Reshaping a minibinder against a UBN2 domain-containing protein

A tryptophan projects from one of the target's helices, offering a broad, flat ring for a binder to settle against. The target is a UBN2 domain-containing protein from Dorcoceras hygrometricum, and the sequence used may be just one domain of it. The binder is a 91-residue miniprotein that meets it with two helices.

Target sequence: MFSKIQTCTIAREIWEKLTQICEGNEETKENKVIVALRKFELIKMKPEETMTEFDERFSSLVIELARLNKTYRNRELDLKVMQALPKE

Starting binder: SNYIRVLYNIYLANERQLRRMLRMLKKMRAIILREIAKLESSGDDSDENKQLLEAYKIILAMADEQIADTEENMKDTAEDIESLRAMLAAQ

All structures and changes in binding described here are computed, and none is measured. Each variant makes one swap in the best design so far and is compared with it. Swapped positions always belong to the binder.

1. L to I at position 7 alters a first-helix residue that rests against the target's D78 and V81. The swap is expected to make little difference, and the starting design stays. Isoleucine keeps V81 but loses D78, so the position seems to tolerate a differently branched hydrophobic side chain.

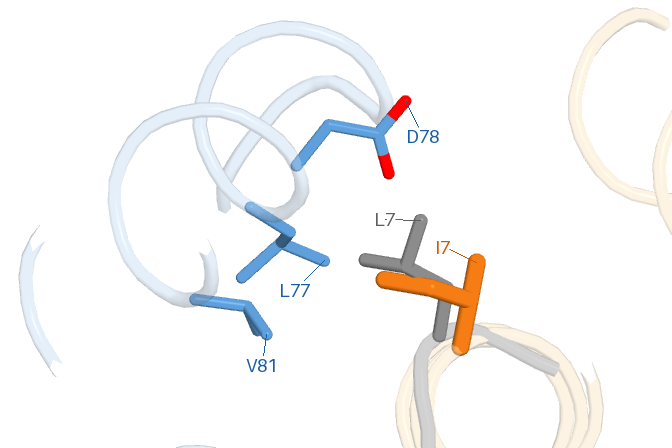
L to I at position 7 near the target's L77, D78 and V81, with the old side chain gray, the new one orange and target residues blue. Here and below, any dashes link polar atoms that lie close in one sampled model; the text counts only contacts that most of the models share.

2. In the second helix, alanine touches the target's tryptophan, W15, and the swap is A to L at position 63. The modelled interface deteriorates. Leucine still reaches W15, but the binder's L25 loses that ring and its R20 loses the target's R67. The extra bulk probably disturbs packing that alanine leaves room for.

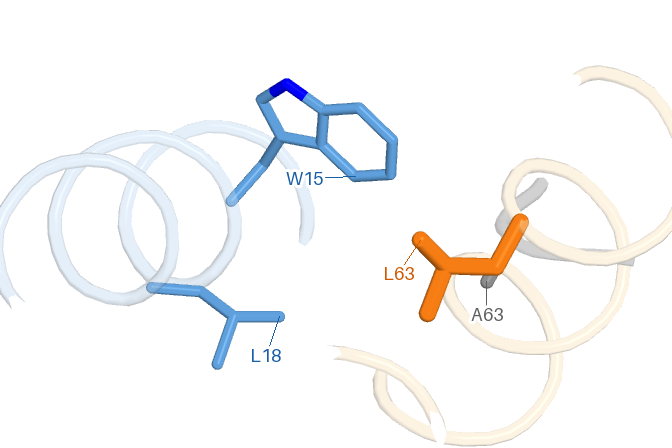
A to L at position 63, with the target's W15 and L18.

3. E to D at position 72 shortens a second-helix side chain that forms a salt bridge with the target's R73. This variant is more likely to bind, by the model, and becomes the best design so far. Aspartate keeps the bridge and the binder's D69 forms another, although its D76 loses a backbone hydrogen bond to the target's N74. The shorter acid may let the arginine sit where neighboring acids can share it.

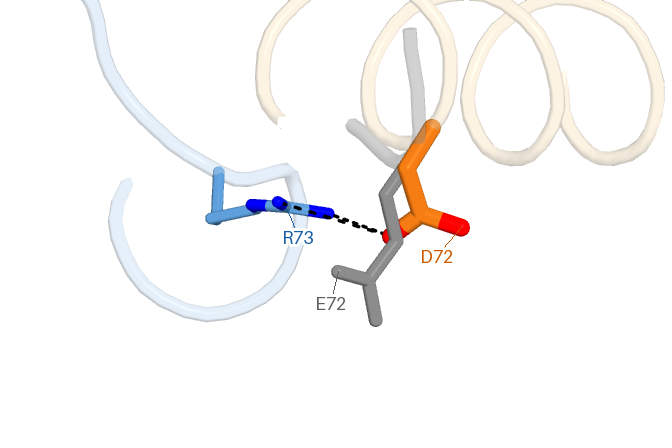
E to D at position 72, with the target's R73.

4. Next door, asparagine hydrogen-bonds to the backbone of the target's Y72 and lies against R73. N to Y at position 73 is expected to hurt badly. Tyrosine keeps the R73 contact but loses the hydrogen bond, and the binder's N2, N14 and M24 each lose a contact. A large ring probably cannot replace a compact amide so close to the target's backbone.

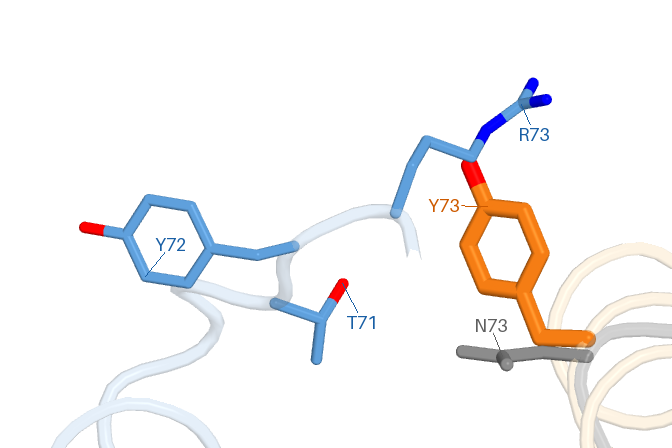
N to Y at position 73, with the target's T71, Y72 and R73.

5. N to V at position 2 replaces a residue at the start of the first helix, beside the target's M51. By the model, the variant is less likely to bind. Valine touches the same methionine, so the contacts leave this unexplained. Asparagine often suits the beginning of a helix better than valine, which may matter here.

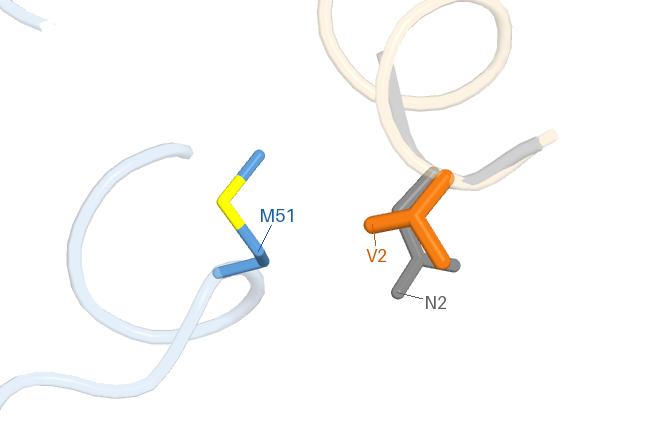
N to V at position 2, with the target's M51.

6. D to S at position 47 removes a charge from the start of the second helix, where aspartate meets the target's F2. The modelled interface is about as good as before, and aspartate stays. Serine only grazes F2, suggesting that this peripheral contact contributes little.

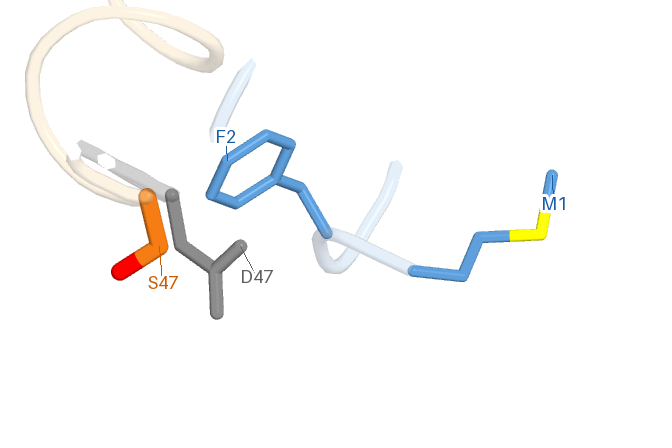
D to S at position 47, with the target's M1 and F2.

7. A to Y at position 55 puts a ring where a second-helix alanine nestles against the target's I10 and A11. The swap is expected to hurt. Tyrosine keeps A11 and reaches W15 but leaves I10, while the binder's M24, I31 and D47 each lose a contact. The helices probably approach too closely here to admit a ring without moving.

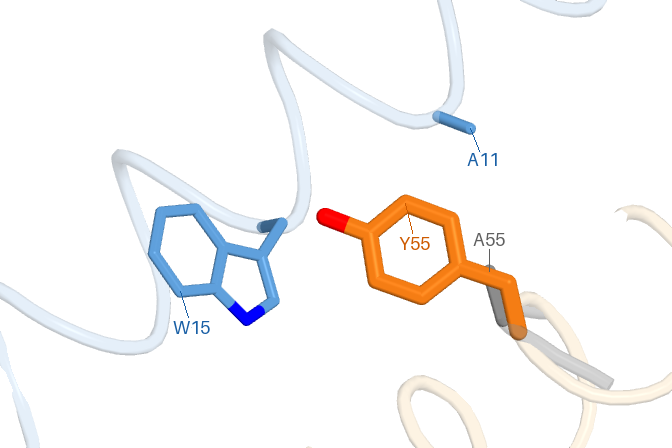
A to Y at position 55, with the target's A11 and W15 and the old binder laid onto the new pose.

8. Valine in the first helix sits against the target's M51, F54 and D55. With V to Y at position 6, the modelled interface deteriorates sharply. Tyrosine keeps those partners and adds V81, but the binder's L7 loses both D78 and V81, and its N2 loses M51. The ring appears to gain its reach by displacing its neighbors.

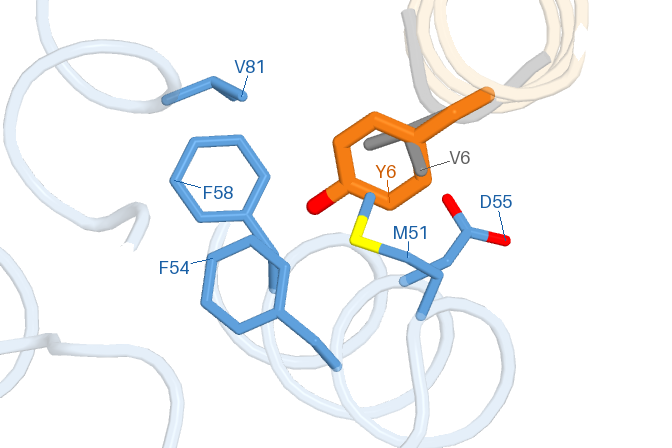
V to Y at position 6, with the target's M51, F54, D55, F58 and V81.

9. N to D at position 14 changes a first-helix amide that hydrogen-bonds to the backbone of the target's Y72 and touches L77. The variant is far less likely to bind, by the model. Aspartate finds no steady partner, the binder shifts, and its N2, Y3 and L7 lose contacts. Though similar in shape, aspartate cannot donate a hydrogen bond as asparagine does, and burying its charge is probably costly.

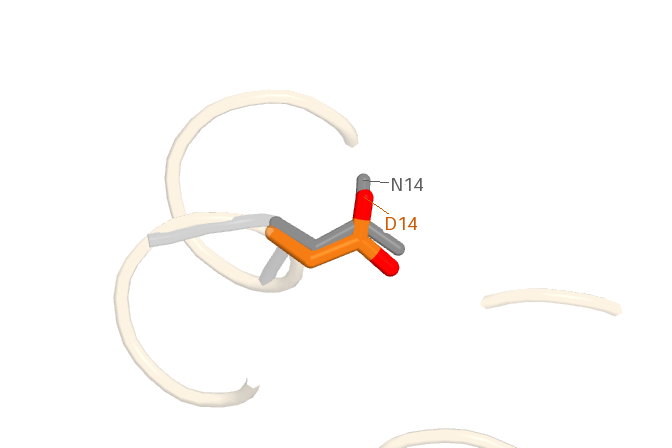
N to D at position 14, with the old binder laid onto the new pose and no target residue near enough to draw.

10. M to K at position 28 brings a charge to a first-helix site touching the target's W15, L18, T19 and C22. Little change in binding is expected, so methionine stays. Lysine keeps all those partners and hydrogen-bonds to T19, while other binder residues both gain and lose contacts. Its long carbon chain can apparently stand in for methionine.

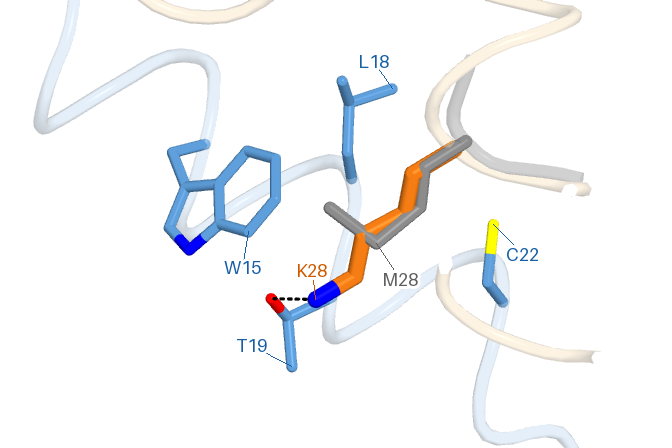
M to K at position 28, with the target's W15, L18, T19 and C22.

11. Y to F at position 11 removes the hydroxyl from a first-helix ring that lies against the target's N74 and hydrogen-bonds to D78. The modelled interface improves, and the swap is carried forward. Phenylalanine touches N74 and L77, while the binder's Y3 takes over the hydrogen bond to D78. With another donor available, the hydroxyl seems dispensable, though that alone does not explain a gain.

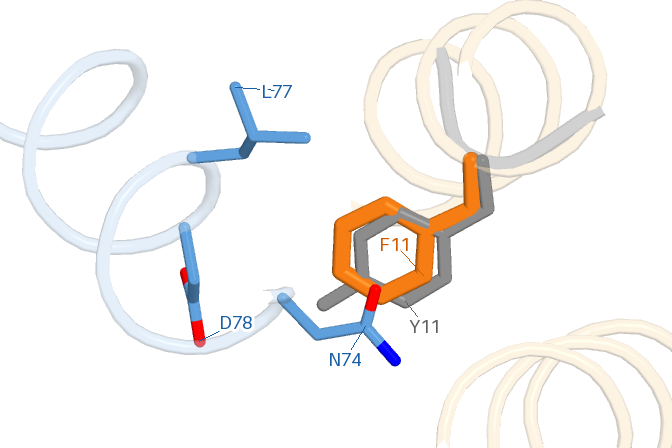
Y to F at position 11, with the target's N74, L77 and D78.

12. I to L at position 58 reshapes a second-helix side chain in contact with the target's A11. By the model, binding is about equally likely, and isoleucine stays. Leucine makes the same contact, suggesting that the exact branching matters little.

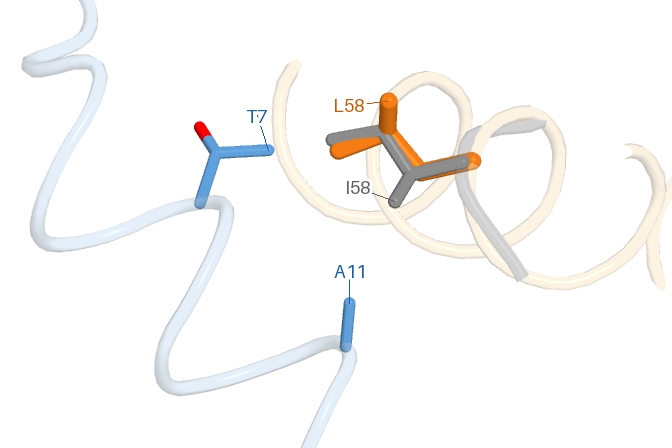
I to L at position 58, with the target's T7 and A11.

13. A to F at position 63 returns to the alanine beside the target's W15, this time with an aromatic ring. The swap is expected to hurt. Phenylalanine touches the target's W15 and L18, but the binder's L25 again loses W15, and its M24 and K27 also lose contacts. Together with the leucine variant, this suggests that the position needs to stay small.

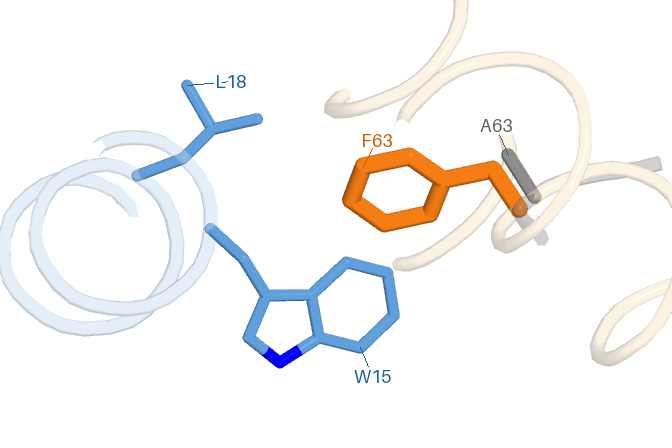
A to F at position 63, with the target's W15 and L18.

14. Isoleucine in the second helix spans the target's A11, I14 and W15. I to L at position 59 leaves the modelled interface essentially level, and is not kept. Leucine covers the same patch, probably because it offers the same hydrophobic volume.

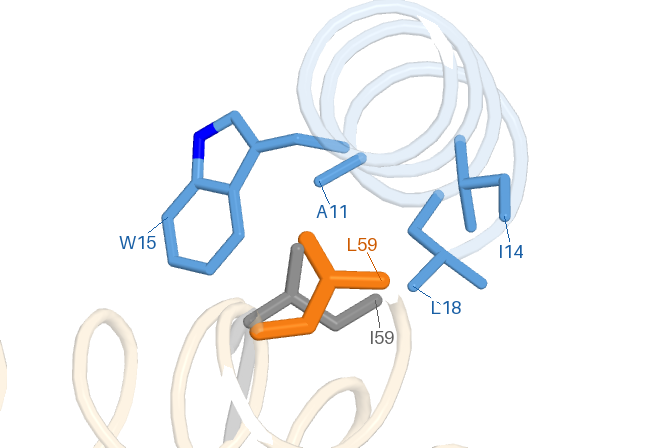
I to L at position 59, with the target's A11, I14, W15 and L18.

15. D to Q at position 80 replaces an acid, late in the second helix, that hydrogen-bonds to the target's N74. It is expected neither to help nor to hurt appreciably, and aspartate stays. Glutamine touches N74 without the hydrogen bond, and the binder's R20 picks up the target's E23. The lost bond appears not to be essential.

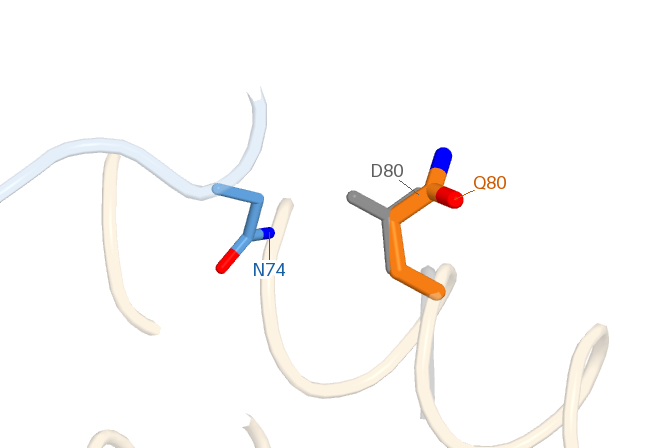
D to Q at position 80, with the target's N74.

16. I to M at position 58 puts a longer, unbranched chain in place of the isoleucine facing the target's A11. The variant is no more or less likely to bind, by the model, and is set aside. Methionine touches the target's C8 instead, and the binder's R20 again meets E23. This position seems to accept several hydrophobic shapes.

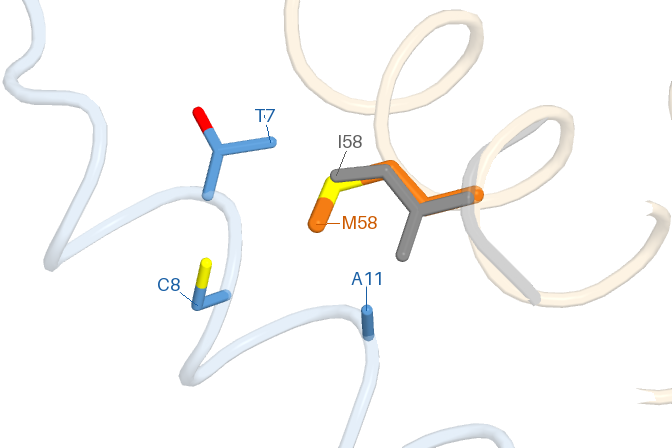
I to M at position 58, with the target's T7, C8 and A11.

17. Glutamine in the first helix lies over the target's I63 and A66. Q to D at position 17 makes the modelled interface deteriorate severely. Aspartate touches the same residues, so the contacts alone give no explanation. A likely cost is that a charged group, held on a shorter chain, must give up water against a nonpolar surface.

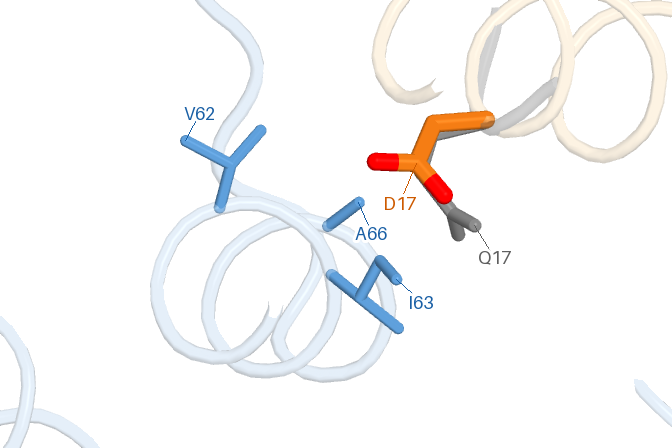
Q to D at position 17, with the target's V62, I63 and A66.

18. T to S at position 77 trims a methyl group from a second-helix residue that hydrogen-bonds to the target's N74. The swap is expected to help and joins the best design so far. Serine keeps the bond, perhaps with less crowding. The binder's R20 also gains E23, but that contact appears in variants with no predicted benefit, so the cause remains uncertain.

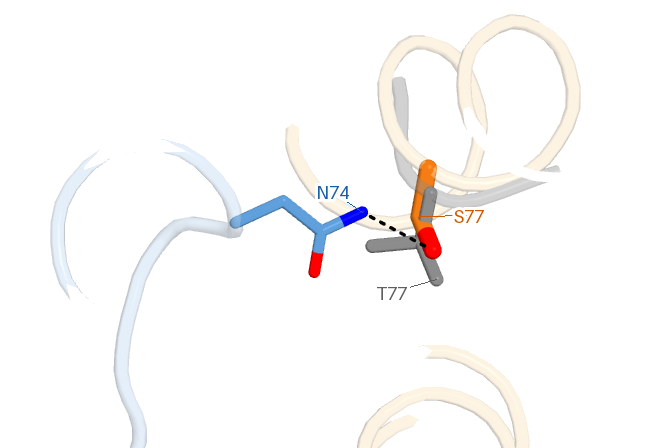
T to S at position 77, with the target's N74.

19. F to Y at position 11 restores the hydroxyl to the ring that rests on the target's N74. Predicted binding is about unchanged, and phenylalanine stays. Tyrosine touches D78 and reclaims the hydrogen bond to it from the binder's Y3. Either tyrosine can apparently serve D78, and the earlier advantage of phenylalanine may depend on the surrounding sequence.

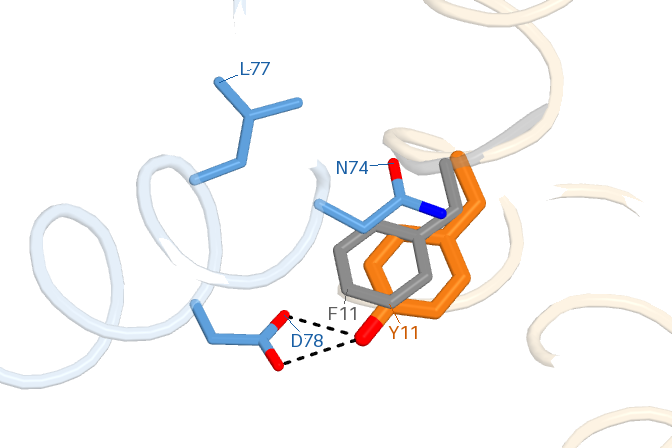
F to Y at position 11, with the target's N74, L77 and D78.

The best design overall carries E to D at position 72, Y to F at position 11 and T to S at position 77. By the model, it is far more likely to bind than the starting design, and its interface is predicted with confidence.

Final binder: SNYIRVLYNIFLANERQLRRMLRMLKKMRAIILREIAKLESSGDDSDENKQLLEAYKIILAMADEQIADTEDNMKDSAEDIESLRAMLAAQ

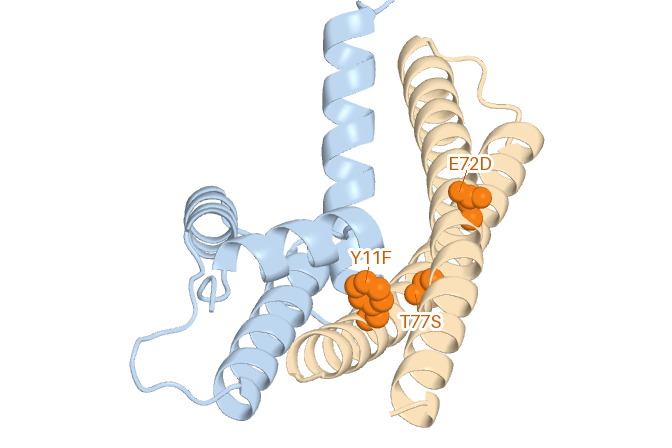
The whole final complex, with the target pale blue, the binder pale orange and the side chains that differ from the start as orange spheres.

Against the target's helix bearing A11 and W15, the predictions favor close packing, with alanine at binder positions 55 and 63. Medium hydrophobic side chains suit positions 58 and 59, and either methionine or lysine fits position 28. Near the target's M51, F54 and V81, they favor the binder's N2 and compact V6, with leucine or isoleucine at position 7.

Around the target's Y72, R73 and N74, they favor precise polar partners: asparagine at binder positions 14 and 73 to bond with the backbone, a short acid at position 72 for the arginine, and serine at position 77 with an aromatic ring at position 11 for N74. Over the target's I63 and A66, they prefer neutral glutamine at binder position 17.

The predictions argue against aspartate at binder positions 14 and 17, and against bulky side chains at positions 6, 55, 63 and 73, where a larger residue can reach the target while costing other residues their contacts.